The target is a DUF3077 domain-containing protein from Pseudomonas.

Target sequence: MMKIVPDPPRCAPYKTASLPFGSCDAGHPPLFSVNEGISAEDALVHASLQLKAGIDAVNQTCFCHERTPEGLRWASLHAMEAAKALIDALLDGFEAQAMKR

Its site is mostly helical, with nonpolar residues such as Leu44, Leu51, Ile87, Leu91 and Phe94 alongside acidic Asp88, Asp92 and Glu95.

The starting design, a 94-residue minibinder: SEPVRMVEEFERRVNRLMARNAGELSRPETAVGSAAIAFLMQVVSAIHRMSPEERERTARRVGYLAEIVSDLVKHPELRRQILDKIQEAIDILR

Folding the sequences together gives this model.
């Protein structure tokens, strides 16, 4: 790839790409997005927090005798989707940098 | 399934290691371990539905995770266990 005039310096190569998430099959655009440029450390820390939150919500449903509260189910799915989006956004960013090499 | 059980056993081993060494592990190291486990579990559960092209792209992405782990995880045993499992996943994908 041909190098052109350098842009302002960017952060270290371990940064997220922008990644929308939170769409449902109801035909609306994604409601949330992982911001571009989040460090790998911040992305992974928050992915871990989202995973813990989703796991805790699922575990709480195990004590529901008659029906799963819809709020707990949604919270668990959202947290897991957010964790996946954080990791995917980080790997997308790394993949983009690897292609420049 | 068998691949899912293998990753679940790896998760238990890594969680025990992190618990035994909690005073030696930083928060980013713990978070990287948890994220790596979750990502590998997702990959293993989806392998049977992947095309060859999807498998190759996924193997590359798992390799990128290995580079990130190598840079963020300083604890030698935790790093080794995560990287070993990452390599096993790459071998299965390819």
């Amino acid at each position: 790839m041909m190098k052109i005039v350098p842009d302002p310096p960017r952060c270290a190569p371990y940064k997220t790409a922008s990644l929308p998430f939170g769409s449902c099959d109801a035909g609306h655009p994604p409601l949330f997005s992982v911001n571009e440029g989040i460090s790998a450390e911040d992305a992974l820390v928050h992915a871990s927090l989202q995973l813990k939150a989703g796991i805790d919500a699922v575990n709480q449903t195990c004590f529901c005798h008659e029906r799963t509260p819809e709020g707990l189910r949604w919270a668990s799915l959202h947290a897991m989707e957010a964790a996946k989006a954080l990791i995917d956004a980080l790997l997308d960013g790394f993949e983009a940098q690897a292609m420049k090499r | 399934s068998e691949p899912v059980r293998m990753v679940e056993e790896f998760e238990r081993r890594v969680n025990r290691l992190m618990a035994r060494n909690a005073g030696e592990l930083s928060r980013p190291e713990t978070a990287v371990g948890s994220a790596a486990i979750a990502f590998l579990m997702q990959v293993v559960s989806a392998i049977h539905r992947m095309s060859p092209e999807e498998r190759e792209r996924t193997a590359r992405r798992v390799g990128y995770l290995a580079e990130i782990v190598s840079d963020l995880v300083k604890h030698p045993e935790l790093r080794r266990q995560i990287l070993d499992k990452i390599q096993e996943a790459i071998d299965i994908l390819r």

All structures and outcomes here are computed, with nothing measured in a lab. Each candidate alters the current lead, the best binder so far, and is compared with it. Substituted residues always belong to the binder, and substitutions carry forward only when a candidate takes the lead.

## Candidate 1

Leu65, on binder helix 3, only grazes target Leu91. Does phenylalanine in its place make the predicted association less stable?

Result: No, it becomes far more stable, and this candidate takes the lead. Phe65 packs against target Leu91, its larger ring probably filling space that leucine leaves open.

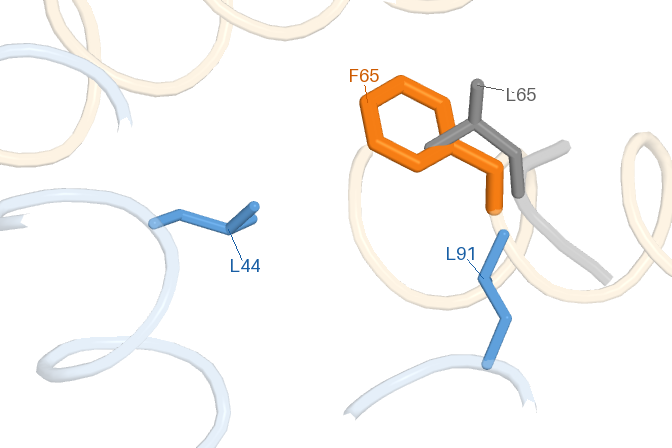
Phenylalanine (orange) in place of Leu65 (gray), with target Leu44 and Leu91 (blue). The close-ups each come from a single predicted structure, whose polar contacts are dashed; only those that persist from model to model count as bonds in the text.

## Candidate 2

Arg61, on helix 3, forms salt bridges with target Asp88, Asp92 and Glu95 and touches Leu91. Does histidine in its place render predicted binding less effective?

Result: Yes, far less effective. No reliable bound arrangement emerges. Histidine, shorter and mostly neutral, presumably cannot engage that acidic cluster.

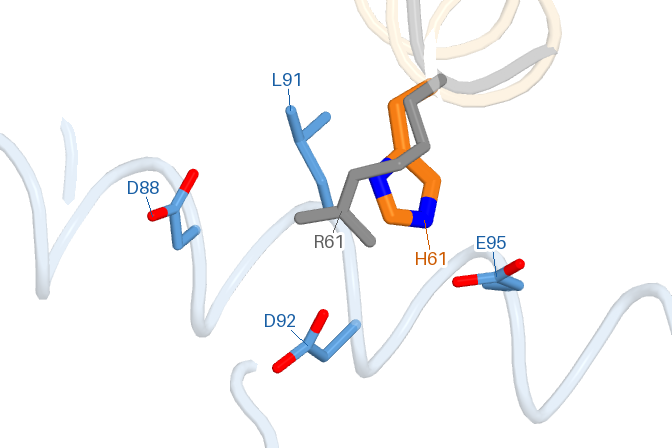
Histidine in place of Arg61, overlaid on the lead's pose, with target Asp88, Asp92 and Glu95.

## Candidate 3

Phe65 rests against target Leu91. True or false: tyrosine in its place strengthens predicted binding.

Result: False; it gets weaker. Tyr65 touches target Leu44 as well as Leu91, but burying a hydroxyl among leucines may cost more than that contact returns.

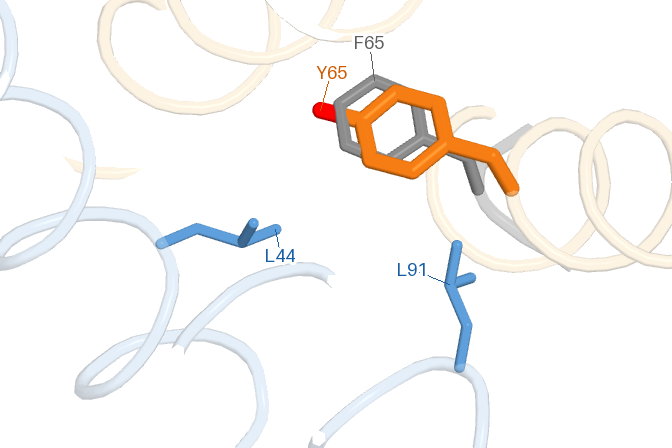
Tyrosine in place of Phe65, with target Leu44 and Leu91.

## Candidate 4

Gln42 (helix 2) touches target Lys84, and Glu67 (helix 3) target Pro8. With isoleucine in place of Gln42 and aspartate in place of Glu67, is the modelled complex more or less stable?

Result: Much less stable. Ile42 still meets target Lys84, while Asp67 lies against target Phe94. These contacts do not explain the loss or single out either substitution.

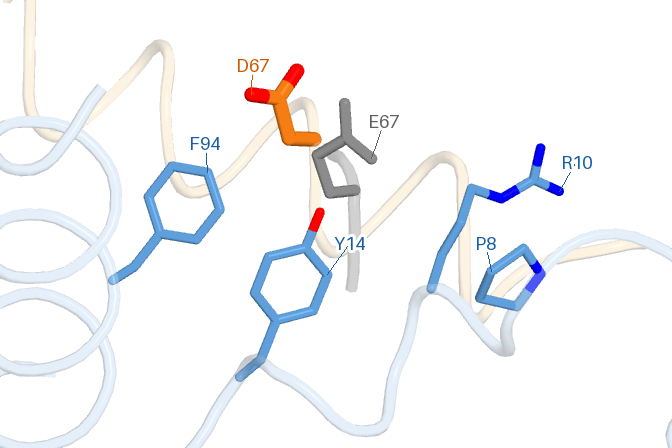
Aspartate in place of Glu67, with target Pro8 and Phe94.

## Candidate 5

Ala38 (helix 2) touches target Leu51; Ala89 (helix 4) has no lasting target contact. Do phenylalanine in place of Ala38 and valine in place of Ala89 damage predicted binding?

Result: They don't; it improves, and both enter the current lead. Phe38 spans target Leu51, Ala83, Lys84 and Ile87. Binder Arg27 also reaches target Val45, and binder Leu72 target Ala40. The ring plausibly helps by covering nonpolar surface, though neither substitution is tested alone.

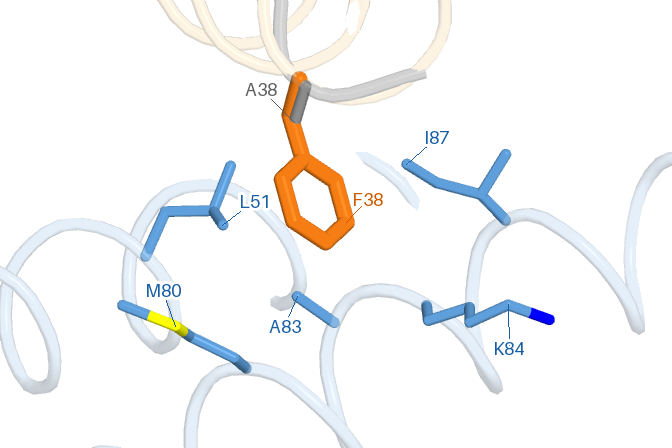
Phenylalanine in place of Ala38, with target Leu51, Ala83, Lys84 and Ile87.

## Candidate 6

On helix 3, Arg57 pairs with target Glu95 and Asp71 touches target Cys11; Arg79 (helix 4) has no steady target partner. Do asparagine in place of Arg57, tyrosine in place of Asp71 and glutamate in place of Arg79 make the predicted association less stable?

Result: Yes, far less stable. The binder shifts, its Arg27 leaves target Val45, and none of the new residues holds a target contact. The lost salt bridge may contribute.

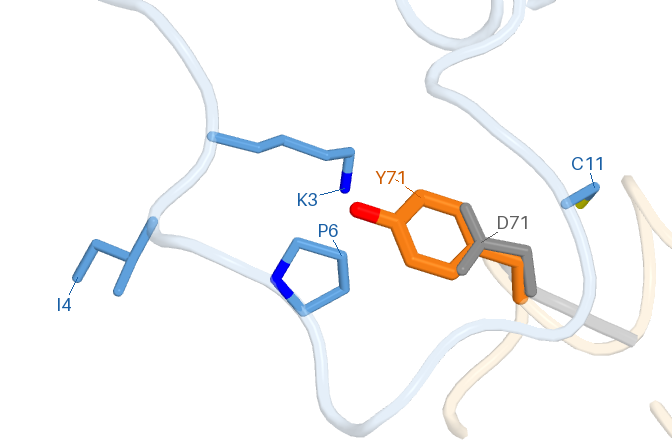
Tyrosine in place of Asp71, with target Pro6 and Cys11.

## Candidate 7

Ser34 (helix 2) brushes target Ser48 and Leu51, Phe65 meets target Leu44 and Leu91, and Arg79 lacks steady contact. Do phenylalanine in place of Ser34, tryptophan in place of Phe65 and glutamine in place of Arg79 render predicted binding less effective?

Result: Yes, much less effective. Phe34 covers target Ser48, Leu51 and Ile55, but Trp65 loses target Leu91, and binder Asp71 loses target Cys11. Tryptophan may be too bulky, although any of the three could be responsible.

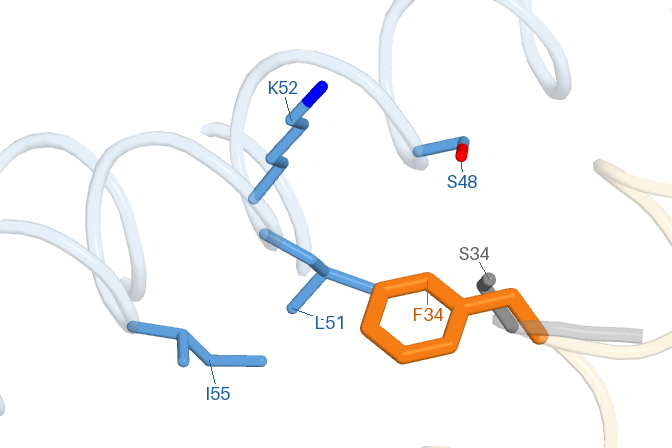
Phenylalanine in place of Ser34, with target Ser48, Leu51 and Ile55.

## Candidate 8

Arg16, on helix 1, makes no lasting target contact. True or false: alanine in its place strengthens predicted binding.

Result: False; it is essentially unchanged, and the current lead stays. Ala16 also lies away from the target, which probably explains the tolerance.

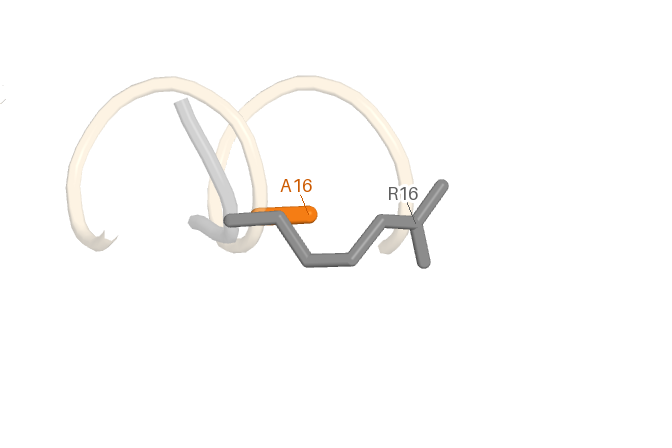
Alanine in place of Arg16, with no target residue near enough to draw.

## Candidate 9

Arg79 has no persistent hold on the target. With tryptophan in its place, is the modelled complex more or less stable?

Result: Far less stable. The binder cannot be placed with confidence, and the contacts offer no explanation.

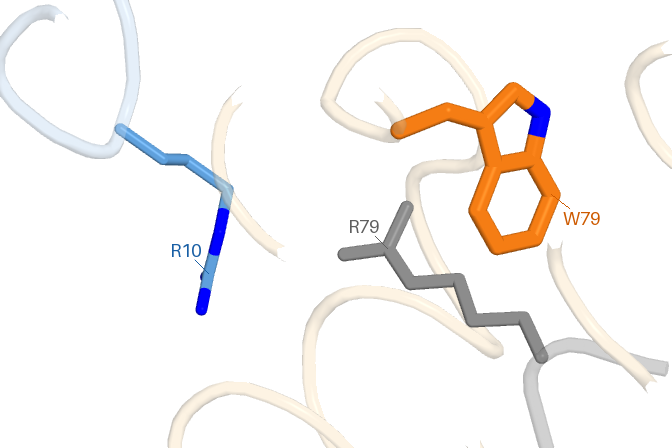
Tryptophan in place of Arg79, overlaid on the lead's pose, with target Arg10.

## Candidate 10

In the current lead, Glu67 hydrogen-bonds to target Tyr14 and touches Phe94. Does isoleucine in its place damage predicted binding?

Result: It doesn't; binding holds about level, and the lead stays. Ile67 lies against both target rings, perhaps offsetting the lost hydrogen bond with nonpolar contact.

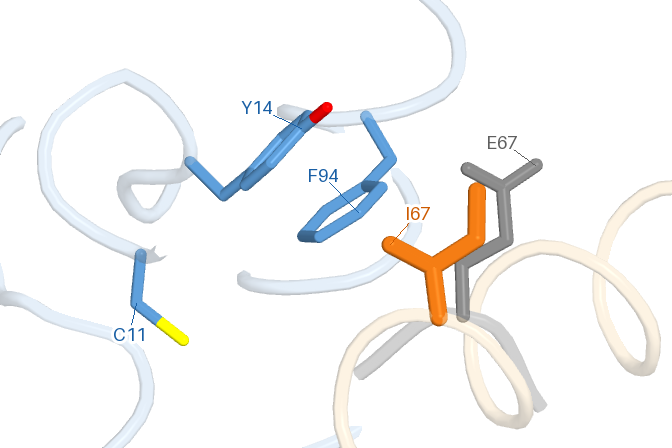
Isoleucine in place of Glu67, with target Tyr14 and Phe94.

## Candidate 11

On helix 2, Ala31 touches target Val45, and Phe39 target Ile87 and Leu91. Do asparagine in place of Ala31 and methionine in place of Phe39 make the predicted association less stable?

Result: Yes, less stable. Asn31 adds a hydrogen bond to target Ser48, and binder Arg57 a salt bridge to target Asp92. However, Met39 only skims the ring's former partners, and binder Arg27 and Leu72 lose contacts. Looser packing may outweigh the polar gains.

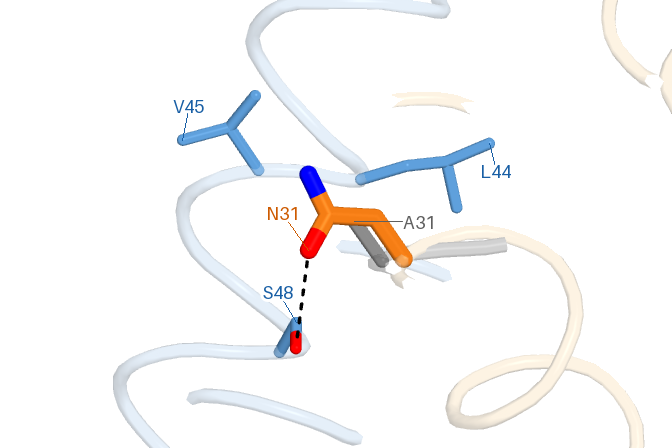
Asparagine in place of Ala31, with target Val45 and Ser48.

## Candidate 12

Pro28 (helix 2) touches target Glu41; His48 (helix 2) and Ile86 (helix 4) lack steady target contacts. Do leucine in place of Pro28, proline in place of His48 and methionine in place of Ile86 render predicted binding less effective?

Result: No, more effective, and all three enter the current lead. Their own contacts are unchanged. Elsewhere, binder Arg57 gains a salt bridge to target Asp92, Phe65 reaches target Ile87, and Asp71 hydrogen-bonds to target Tyr14, while contacts with target Cys11, Ala40 and Val45 are lost. The helices may settle differently, but no single substitution can be credited.

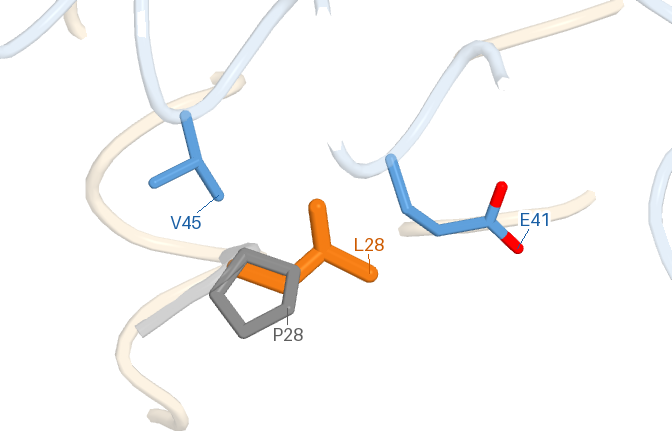
Leucine in place of Pro28, with target Glu41 and Val45.

## Candidate 13

Glu67 touches target Phe94, and neighbouring Ile68 meets target Tyr14, Leu90 and Phe94. True or false: leucine in place of both Glu67 and Ile68 strengthens predicted binding.

Result: False; it is about the same, and the lead stays. Binder positions 68 and 71 lose target Tyr14, and Phe65 loses target Leu44. The leucines preserve the packing against target Leu90 and Phe94, which apparently suffices.

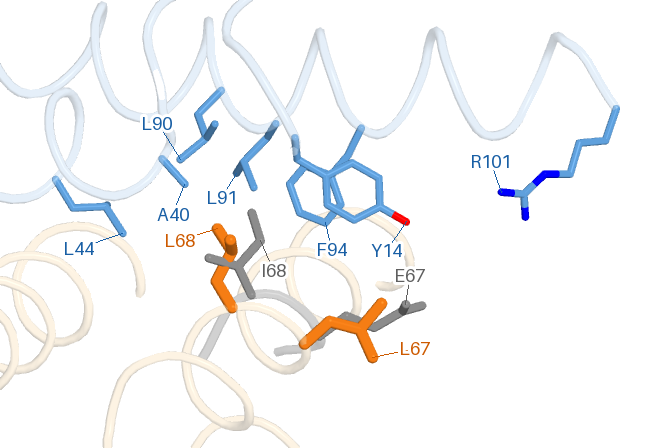
Leucines in place of Glu67 and Ile68, with target Tyr14, Leu90 and Phe94.

## Candidate 14

Phe38 covers target Leu51, Ala83, Lys84 and Ile87, while Arg57 pairs with target Asp92 and Glu95. With arginine in place of Phe38 and tyrosine in place of Arg57, is the modelled complex more or less stable?

Result: Far less stable, with no dependable binding geometry. Plausibly, positive charge is both unwelcome on the nonpolar patch and missed beside the acids.

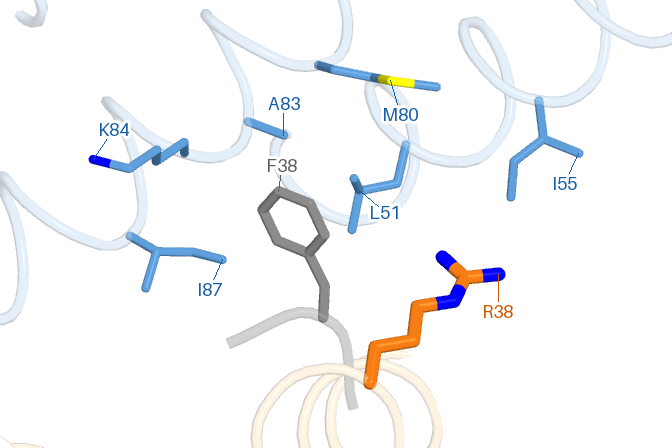
Arginine in place of Phe38, with target Leu51, Lys84 and Ile87.

## Candidate 15

Phe38 and Arg57 start with those same partners. Do methionine in place of Phe38 and histidine in place of Arg57 damage predicted binding?

Result: They do; it suffers greatly. Met38 and binder Phe39 both lose target Ile87, and His57 offers only a hydrogen bond to target Glu95. New contacts from binder Ala35 and Gln42 seem unable to replace the ring and salt bridges.

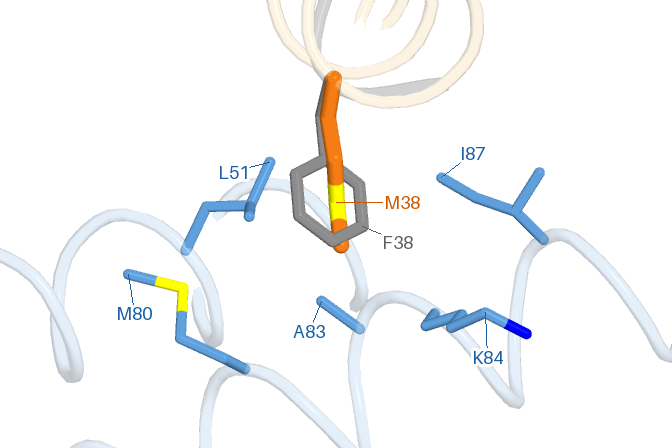
Methionine in place of Phe38, with target Leu51, Ala83 and Ile87.

## Candidate 16

Ala35 (helix 2) grazes target Leu44, Leu51 and Ile87. Phe38 covers the patch around target Leu51, and Phe65 meets target Leu44, Ile87 and Leu91. Do phenylalanine in place of Ala35, glutamate in place of Phe38 and tyrosine in place of Phe65 make the predicted association less stable?

Result: Yes, far less stable, and the binder's placement is uncertain. Tyr65 is already unfavorable alone; crowding at 35 and a buried charge at 38 may add to the cost.

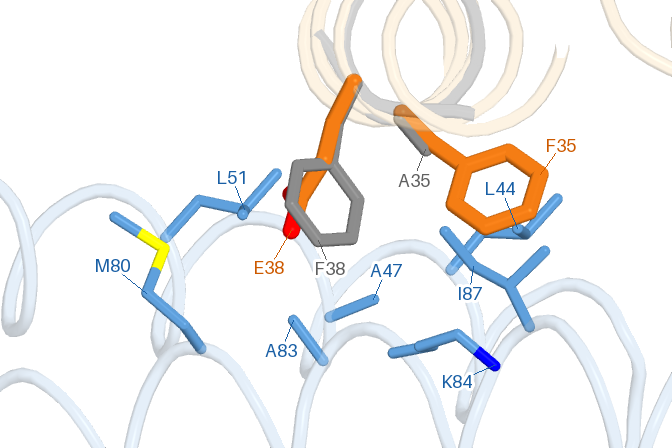
Phenylalanine in place of Ala35 and glutamate in place of Phe38, overlaid on the lead's pose, with target Leu44, Leu51 and Ile87.

## What the target wants

Candidate 12 is the best overall, predicted to bind far better than the start. It carries Leu28, Phe38, Pro48, Phe65, Met86 and Val89.

Final sequence: SEPVRMVEEFERRVNRLMARNAGELSRLETAVGSAAIFFLMQVVSAIPRMSPEERERTARRVGYFAEIVSDLVKHPELRRQILDKMQEVIDILR

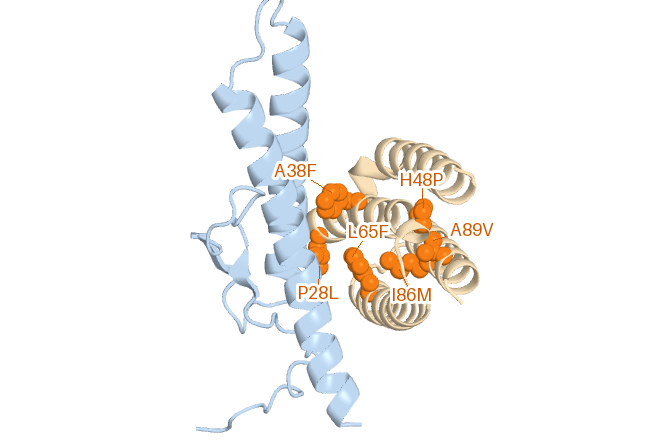
The final complex, with the target pale blue, the binder pale orange and side chains that differ from the start as orange spheres.

The predictions favor an interface carried by binder helices 2 and 3. Phenylalanines at 38, 39 and 65 cover the nonpolar surface of target Leu44, Leu51, Ile87 and Leu91, while arginines at 57 and 61 meet the acidic cluster of target Asp88, Asp92 and Glu95. The evidence is cleanest for positions 61 and 65, each changed alone. Near target Phe94 there is more freedom: binder position 67 accepts glutamate, isoleucine or leucine, and 68 accepts isoleucine or leucine.

The predictions disfavor histidine at 61, tyrosine at 65 and, for unclear reasons, tryptophan at 79. Less directly, combined substitutions argue against placing a charge at 38, trading the rings at 38 or 39 for methionine, or giving up arginine at 57.